Client: Which surface does this minibinder cover? The target is a MarR-family DNA-binding transcriptional regulator from Rhodospirillales.

Target: MARAPLKSPVPLVDGQQDPLALDHFVPYRVSVLSNIISRSVAQLYASQFELTIPEWRVMVVLGQEEAIGETMCANSVAMRTAMDKVQVSRAVSRMLQAGLIDRAIDRDDRRRSVLRLTEKGHQVYAEIVPAALKYEAELLATLSDEQRDSLNNLISVLTTAARDLESAVLGRRARAVVRDEE

Starting binder: SPMKKFFDAAIAAFEKENPPEKAEKFKENAKLYQNAGYLHNFVLEVKYMSGSEKVYNFVKEQLEKLLAQ

Predicted starting complex, target first:
Amino acid sequence: MARAPLKSPVPLVDGQQDPLALDHFVPYRVSVLSNIISRSVAQLYASQFELTIPEWRVMVVLGQEEAIGETMCANSVAMRTAMDKVQVSRAVSRMLQAGLIDRAIDRDDRRRSVLRLTEKGHQVYAEIVPAALKYEAELLATLSDEQRDSLNNLISVLTTAARDLESAVLGRRARAVVRDEE
Amino acid sequence: SPMKKFFDAAIAAFEKENPPEKAEKFKENAKLYQNAGYLHNFVLEVKYMSGSEKVYNFVKEQLEKLLAQ
Repeated sequence: MARAPLKSPVPLVDGQQDPLALDHFVPYRVSVLSNIISRSVAQLYASQFELTIPEWRVMVVLGQEEAIGETMCANSVAMRTAMDKVQVSRAVSRMLQAGLIDRAIDRDDRRRSVLRLTEKGHQVYAEIVPAALKYEAELLATLSDEQRDSLNNLISVLTTAARDLESAVLGRRARAVVRDEE
Repeated sequence: SPMKKFFDAAIAAFEKENPPEKAEKFKENAKLYQNAGYLHNFVLEVKYMSGSEKVYNFVKEQLEKLLAQ
């Protein structure tokens, strides 16, 4: 009998495990959901404003920080978005060339520069954000307020857990390199 | 509700300083921010849509009052 998909009424035999059933593997499922959402949101800005997904993510983070009266350097953008530093650097460079962001010297540390949206950048941001909020409302439309709160909490808990695991892996690799040099 | 009063006051202030077409778009956008609960982003939107420091400062003060409750 052929192995049934996870939604089948045929259960796995006791003592047997499917080592990696993608329909149950949380990291894969989150990645798929993220890809679908990112592509859907990109339709709101890619052709009209010629923005890539990385550039939009940089724009969102800078707009959010400015809204709460904060500034942000490029390294903090990479940390905040969990994006590859090369992707952030490339996006920042293109946005600087396009006049969407500019650099300023950090008031609190003159050896550091910060990024902010320009007037042109804010105009683009202000046109995209309402459409993105409409998409979010439609995405969440079938969820109750309690389900939305639970979803937000679970995302926060998992983000923290994933970052802690990443830090532990990087710490083990750094210690291994030091030992090899001895 | 205090949240509704905040948005109503912001819309009224914007309408006094801006043409009707622009005010209608702002009002539609304000509903999206209200439903999402993105209050600080909304104040930033006011700053860059209104072209009026008076409107921006008023809305910013209203947000500070709302958050102090």

Consultant: Mainly a helical stretch from target H122 to K134, plus a patch around A67 and I68. Binder L32, Y33 and Y38 gather around target L133, while binder helix 3 spans both areas. All structures and outcomes here are computed predictions, untested by experiment.

Client: With the starting design as the reference, how does binder N35K/L39P/N41Q fare?

Consultant: It is about level by the score, so the reference stays. K35 in helix 2 reaches target A137, and binder M49 picks up target A126. In helix 3, Q41 gives up a hydrogen bond to target Y125 and only grazes it, while P39 makes no lasting contact. Gains and losses may cancel.

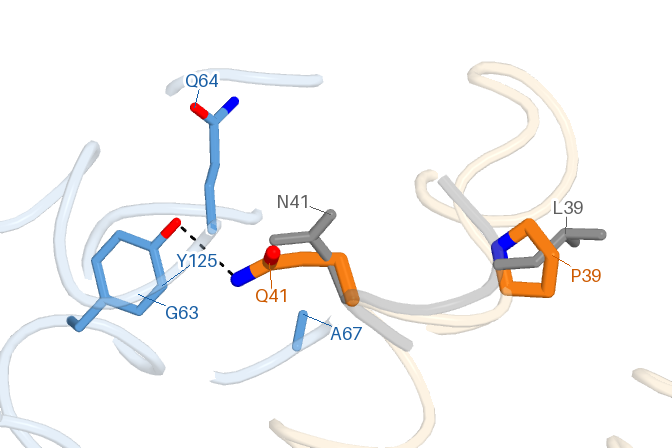
Binder N41Q and L39P near target Q64, A67 and Y125, with old side chains gray, new ones orange and target residues blue. Each close-up shows one of several predicted models, with close polar atoms joined by dashes; the description keeps to bonds found in a majority of the models.

Client: What about N29M/Y33T/L44Y/Y48G?

Consultant: That candidate is inferior by the score and is dropped. It has no reliable placement, so its contacts are unknown. In the reference, N29 rests on target P130, Y33 on V129 and L133, and L44 on E66, A67 and H122, while Y48 hydrogen-bonds to target E66 and H122. Removing two aromatic rings plausibly costs packing.

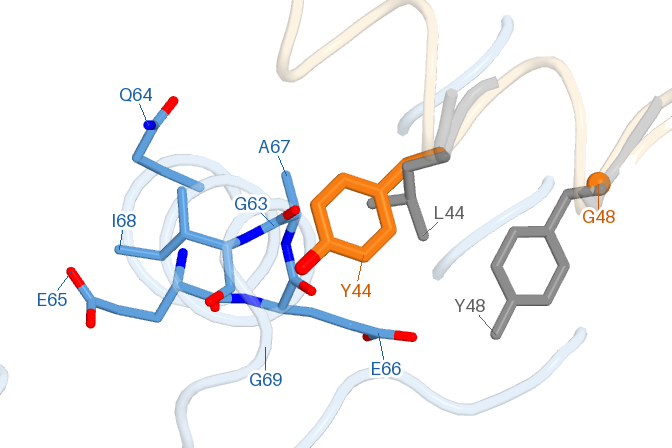
Binder L44Y and Y48G, laid onto the earlier pose, near target E66, A67 and I68.

Client: And N29D/H40P/N41T?

Consultant: By the score it is far superior, and it becomes the reference. D29 still meets target P130, and P40 keeps the histidine's contacts with target A67 and I68. T41 packs against target Y125 instead of hydrogen-bonding to it. Binder E45 gains a hydrogen bond to target H122 and contact with Y125. Proline suits nonpolar partners and may steady the start of helix 3, but the three effects cannot be separated.

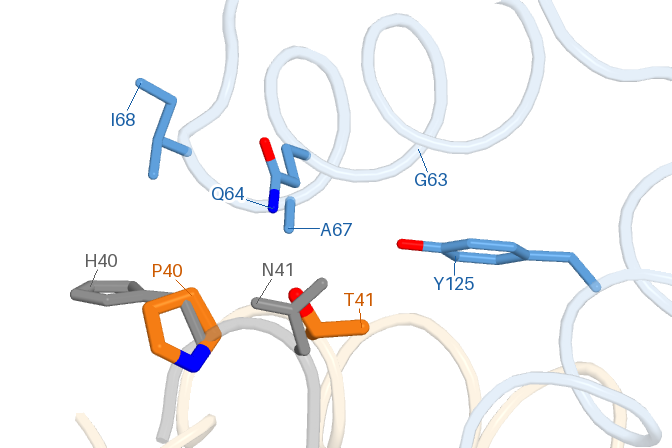
Binder H40P and N41T beside target A67, I68 and Y125.

Client: How does L44Q/E45D/Y48N compare?

Consultant: It is far inferior by the score, so we keep the reference. No dependable pose emerges. All three original helix 3 residues touch target H122, and the polar replacements probably offer too little reach or nonpolar surface to cover that area.

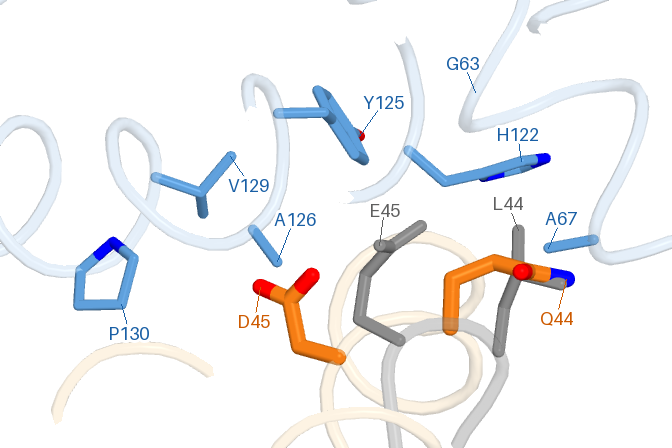
Binder L44Q and E45D near target A67, H122, Y125 and A126.

Client: What happens with Y33I/Y38R/L44Y?

Consultant: The score is essentially unchanged, as is the reference. I33 only brushes target L133, and R38, in the loop before helix 3, trades packing on L133 for a salt bridge to target E136. Y44 hydrogen-bonds to target H122 and packs against Y125 and A126. The binder shifts, bringing M49 onto target A126 and E127 but pulling P40 off A67 and T41 off Y125. The new polar bonds come with no net gain.

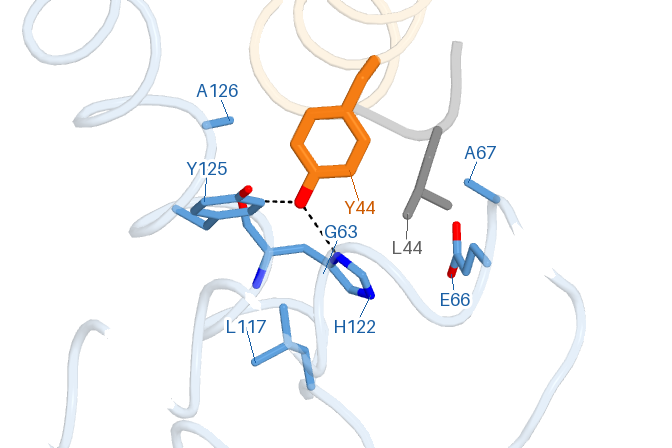
Binder L44Y among target A67, H122, Y125 and A126.

Client: And P2A/K5E/N35Q/E45Y?

Consultant: This one is superior by the score and takes over as the reference. Y45 gives up the glutamate's hydrogen bond to target H122 and lies against A126 and P130, small nonpolar residues that suit a ring. Binder M49 also gains target A126. Q35 just skims target A137, and A2 and E5 in helix 1 have no stable contact. The tyrosine is a likely contributor, though it is not isolated.

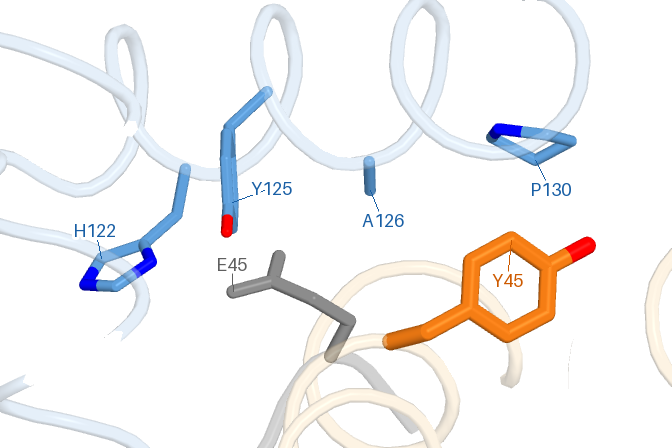
Binder E45Y with target H122, Y125, A126 and P130.

Client: Where does D29M/T41V/Y48Q/M49V land?

Consultant: Far inferior by the score, and it is set aside. Its placement is uncertain. In the reference, D29 touches target P130, T41 meets Y125, Y48 covers E119 and H122, and M49 reaches A126. Losing the ring at 48 and shortening 49 may leave this part of helix 3 poorly supported.

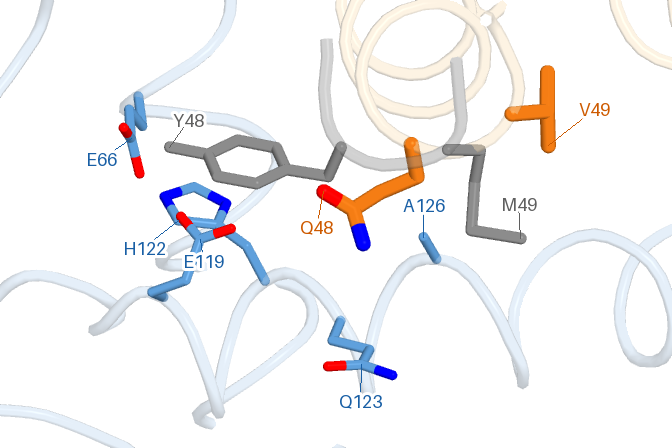
Binder Y48Q and M49V near target E119, H122 and A126.

Client: What of N18F/L44M/L63F?

Consultant: The candidate is superior by the score, giving us a new reference. Binder L44 touches target G63, E66, A67 and H122, whereas M44 keeps only A67, and binder M49 adds target E127. Neither binder F18, in a loop, nor F63, in helix 4, holds a target contact. Flexible methionine may fit more easily, or the phenylalanines may firm up the fold, but the contacts do not explain the gain.

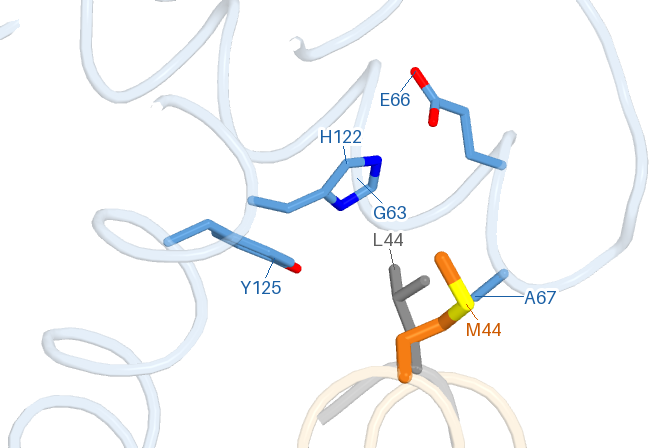
Binder L44M beside target E66, A67 and H122.

Client: How about L32A/A36I/Y38D?

Consultant: It comes out far inferior by the score and is discarded. In helix 2, A32 keeps target L133 but loses P130 and K134. I36 packs against L133, which the alanine only grazes, while D38 leaves it. Binder Y33 gains target P130 and Y48 gains Q123, evidently without compensating. Alanine is probably too short, and aspartate may be repelled by nearby target E136.

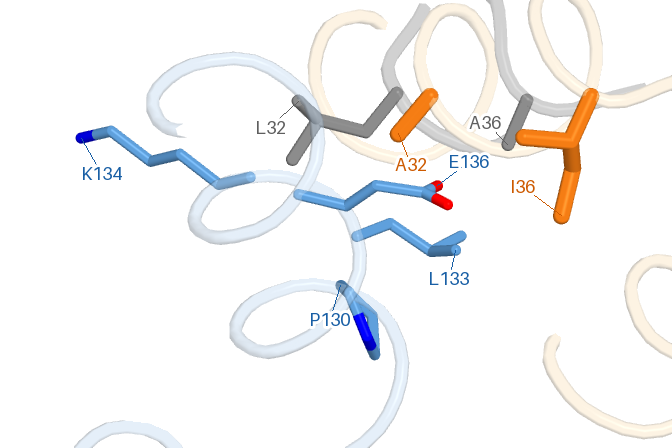
Binder L32A and A36I near target P130, L133, K134 and E136.

Client: And A36V/Y38H/P40M?

Consultant: By the score this is far inferior, so the reference holds. V36 meets target L133, but H38 loses it. M40 keeps target A67 without I68, and binder T41 slips off target Y125. Both ends of the interface lose packing, and a branched residue at 36 may also crowd the helix.

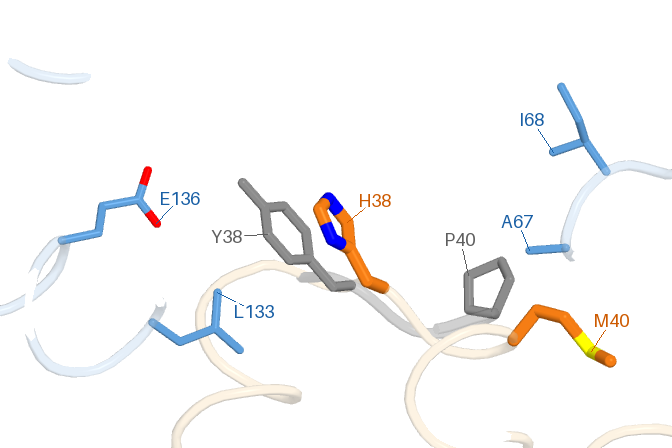
Binder P40M and Y38H with target A67, I68, L133 and E136.

Client: What does A9K/Y38L/L66F do?

Consultant: It is superior by the score and is carried forward as the reference. L38 packs against target L133, as the tyrosine does, and binder Y33 extends to target P130. Binder K9 in helix 1 and F66 in helix 4 make no persistent contact. A compact nonpolar side chain may nestle better against L133, although the other substitutions could act through the fold.

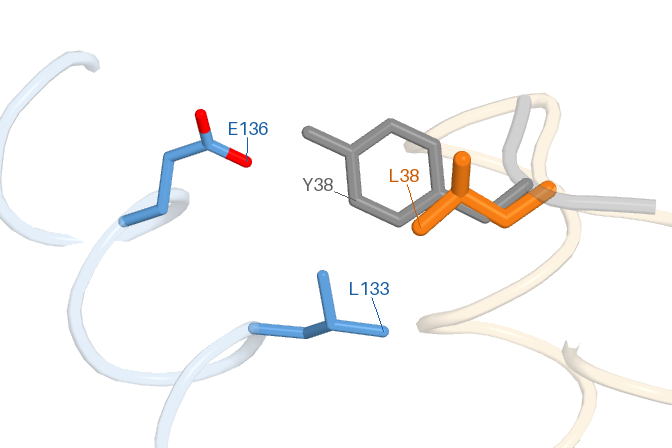
Binder Y38L beside target L133 and E136.

Client: How does Y33E/P40L/M44L turn out?

Consultant: Far inferior by the score, leaving the reference in place. The prediction gives no trustworthy pose. Binder Y33 covers target V129, P130 and L133, a nonpolar patch that should suit a charged glutamate poorly. P40 on target A67 and I68, and M44 on A67, are replaced too, so the cause is uncertain.

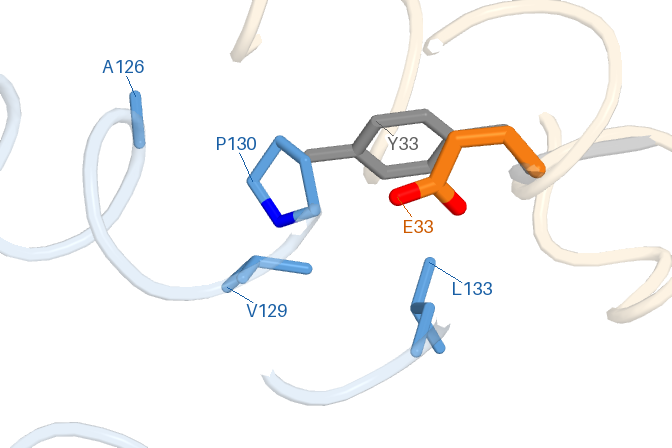
Binder Y33E, laid onto the earlier pose, near target V129, P130 and L133.

Client: And L32Y/L38F/Y48E?

Consultant: The score marks it as far inferior, and it is not kept. Y32 holds target L133 and K134 but exchanges P130 for A137. F38 still touches target L133, and E48 moves from target E119 and H122 to H122 and A126. Two larger rings may fit awkwardly around L133, and target E119 may repel the glutamate.

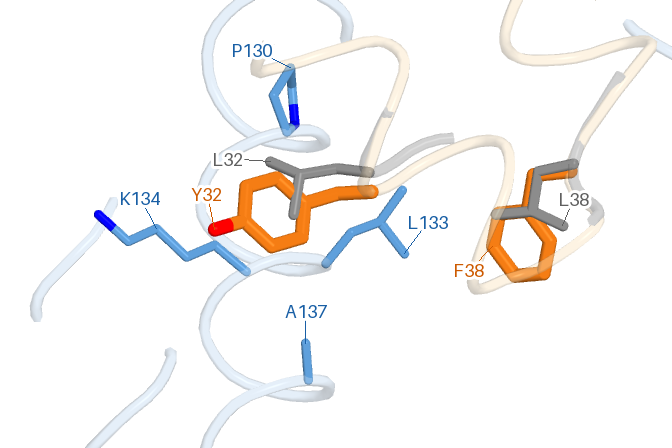
Binder L32Y and L38F with target P130, L133, K134 and A137.

Client: What about D29N/L32E/Q35N?

Consultant: That is inferior by the score, so the reference remains. N29 stays on target P130, while E32 loses it and keeps L133 and K134, with no salt bridge to the lysine. N35 loses faint contacts with target A137 and R148, and binder M44 adds target E66. Like alanine and tyrosine at 32, glutamate misses P130, which suggests leucine's shape matters.

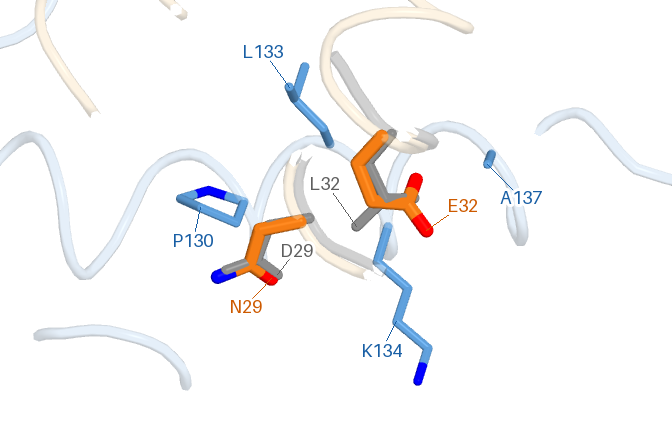
Binder L32E and D29N near target P130, L133 and K134.

Client: And A2P/T41Q/Q62E?

Consultant: It roughly ties by the score and is not adopted. Binder T41 by now only grazes target A67 and Y125. Q41 packs against A67, while binder Y33 loses target P130, perhaps an even trade. Binder P2 and E62 have no lasting target contact.

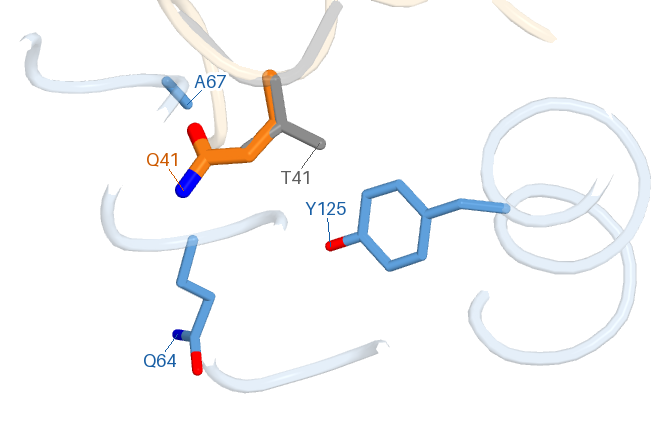
Binder T41Q beside target Q64, A67 and Y125.

Client: Which design is best overall?

Consultant: The one that accumulates N29D/H40P/N41T, P2A/K5E/N35Q/E45Y, N18F/L44M/L63F and A9K/Y38L/L66F. It is far superior to the start by the score, and its interface is predicted with confidence.

Final binder: SAMKEFFDKAIAAFEKEFPPEKAEKFKEDAKLYQQAGLLPTFVMYVKYMSGSEKVYNFVKEQFEKFLAQ

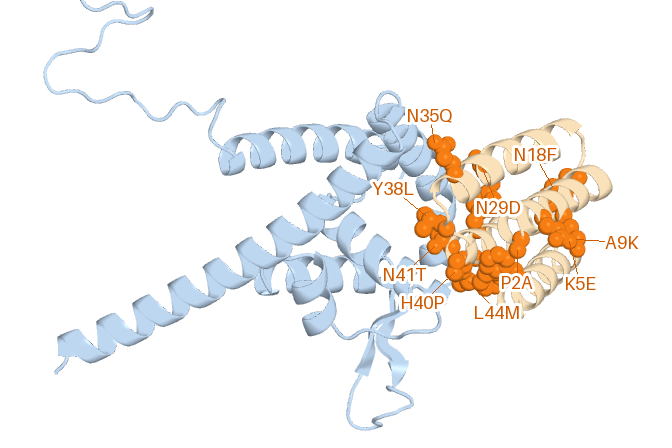
The final complex, with the target pale blue, the binder pale orange and side chains that differ from the start as orange spheres.

Client: So what does this target want from a binder?

Consultant: The predictions favor largely nonpolar packing, though every substitution is judged alongside others. Around target V129, P130, L133 and K134, they favor leucine at binder 32 and 38, tyrosine at 33, and aspartate at 29 on the edge. Target A67 and I68 suit proline at binder 40, with methionine at 44 on A67. Tyrosine at binder 45 covers target A126 and P130, tyrosine at 48 covers E119 and H122, and methionine at 49 reaches A126 and E127. Binder 41 appears more tolerant, taking threonine or glutamine.

They disfavor replacing binder L32, P40 or Y48, or enlarging A36, since every candidate that does so is inferior by the score. Acidic residues at binder 32, 33, 38 and 48 also look best avoided, and extra hydrogen bonds or salt bridges appear to bring little when they come at the cost of packing.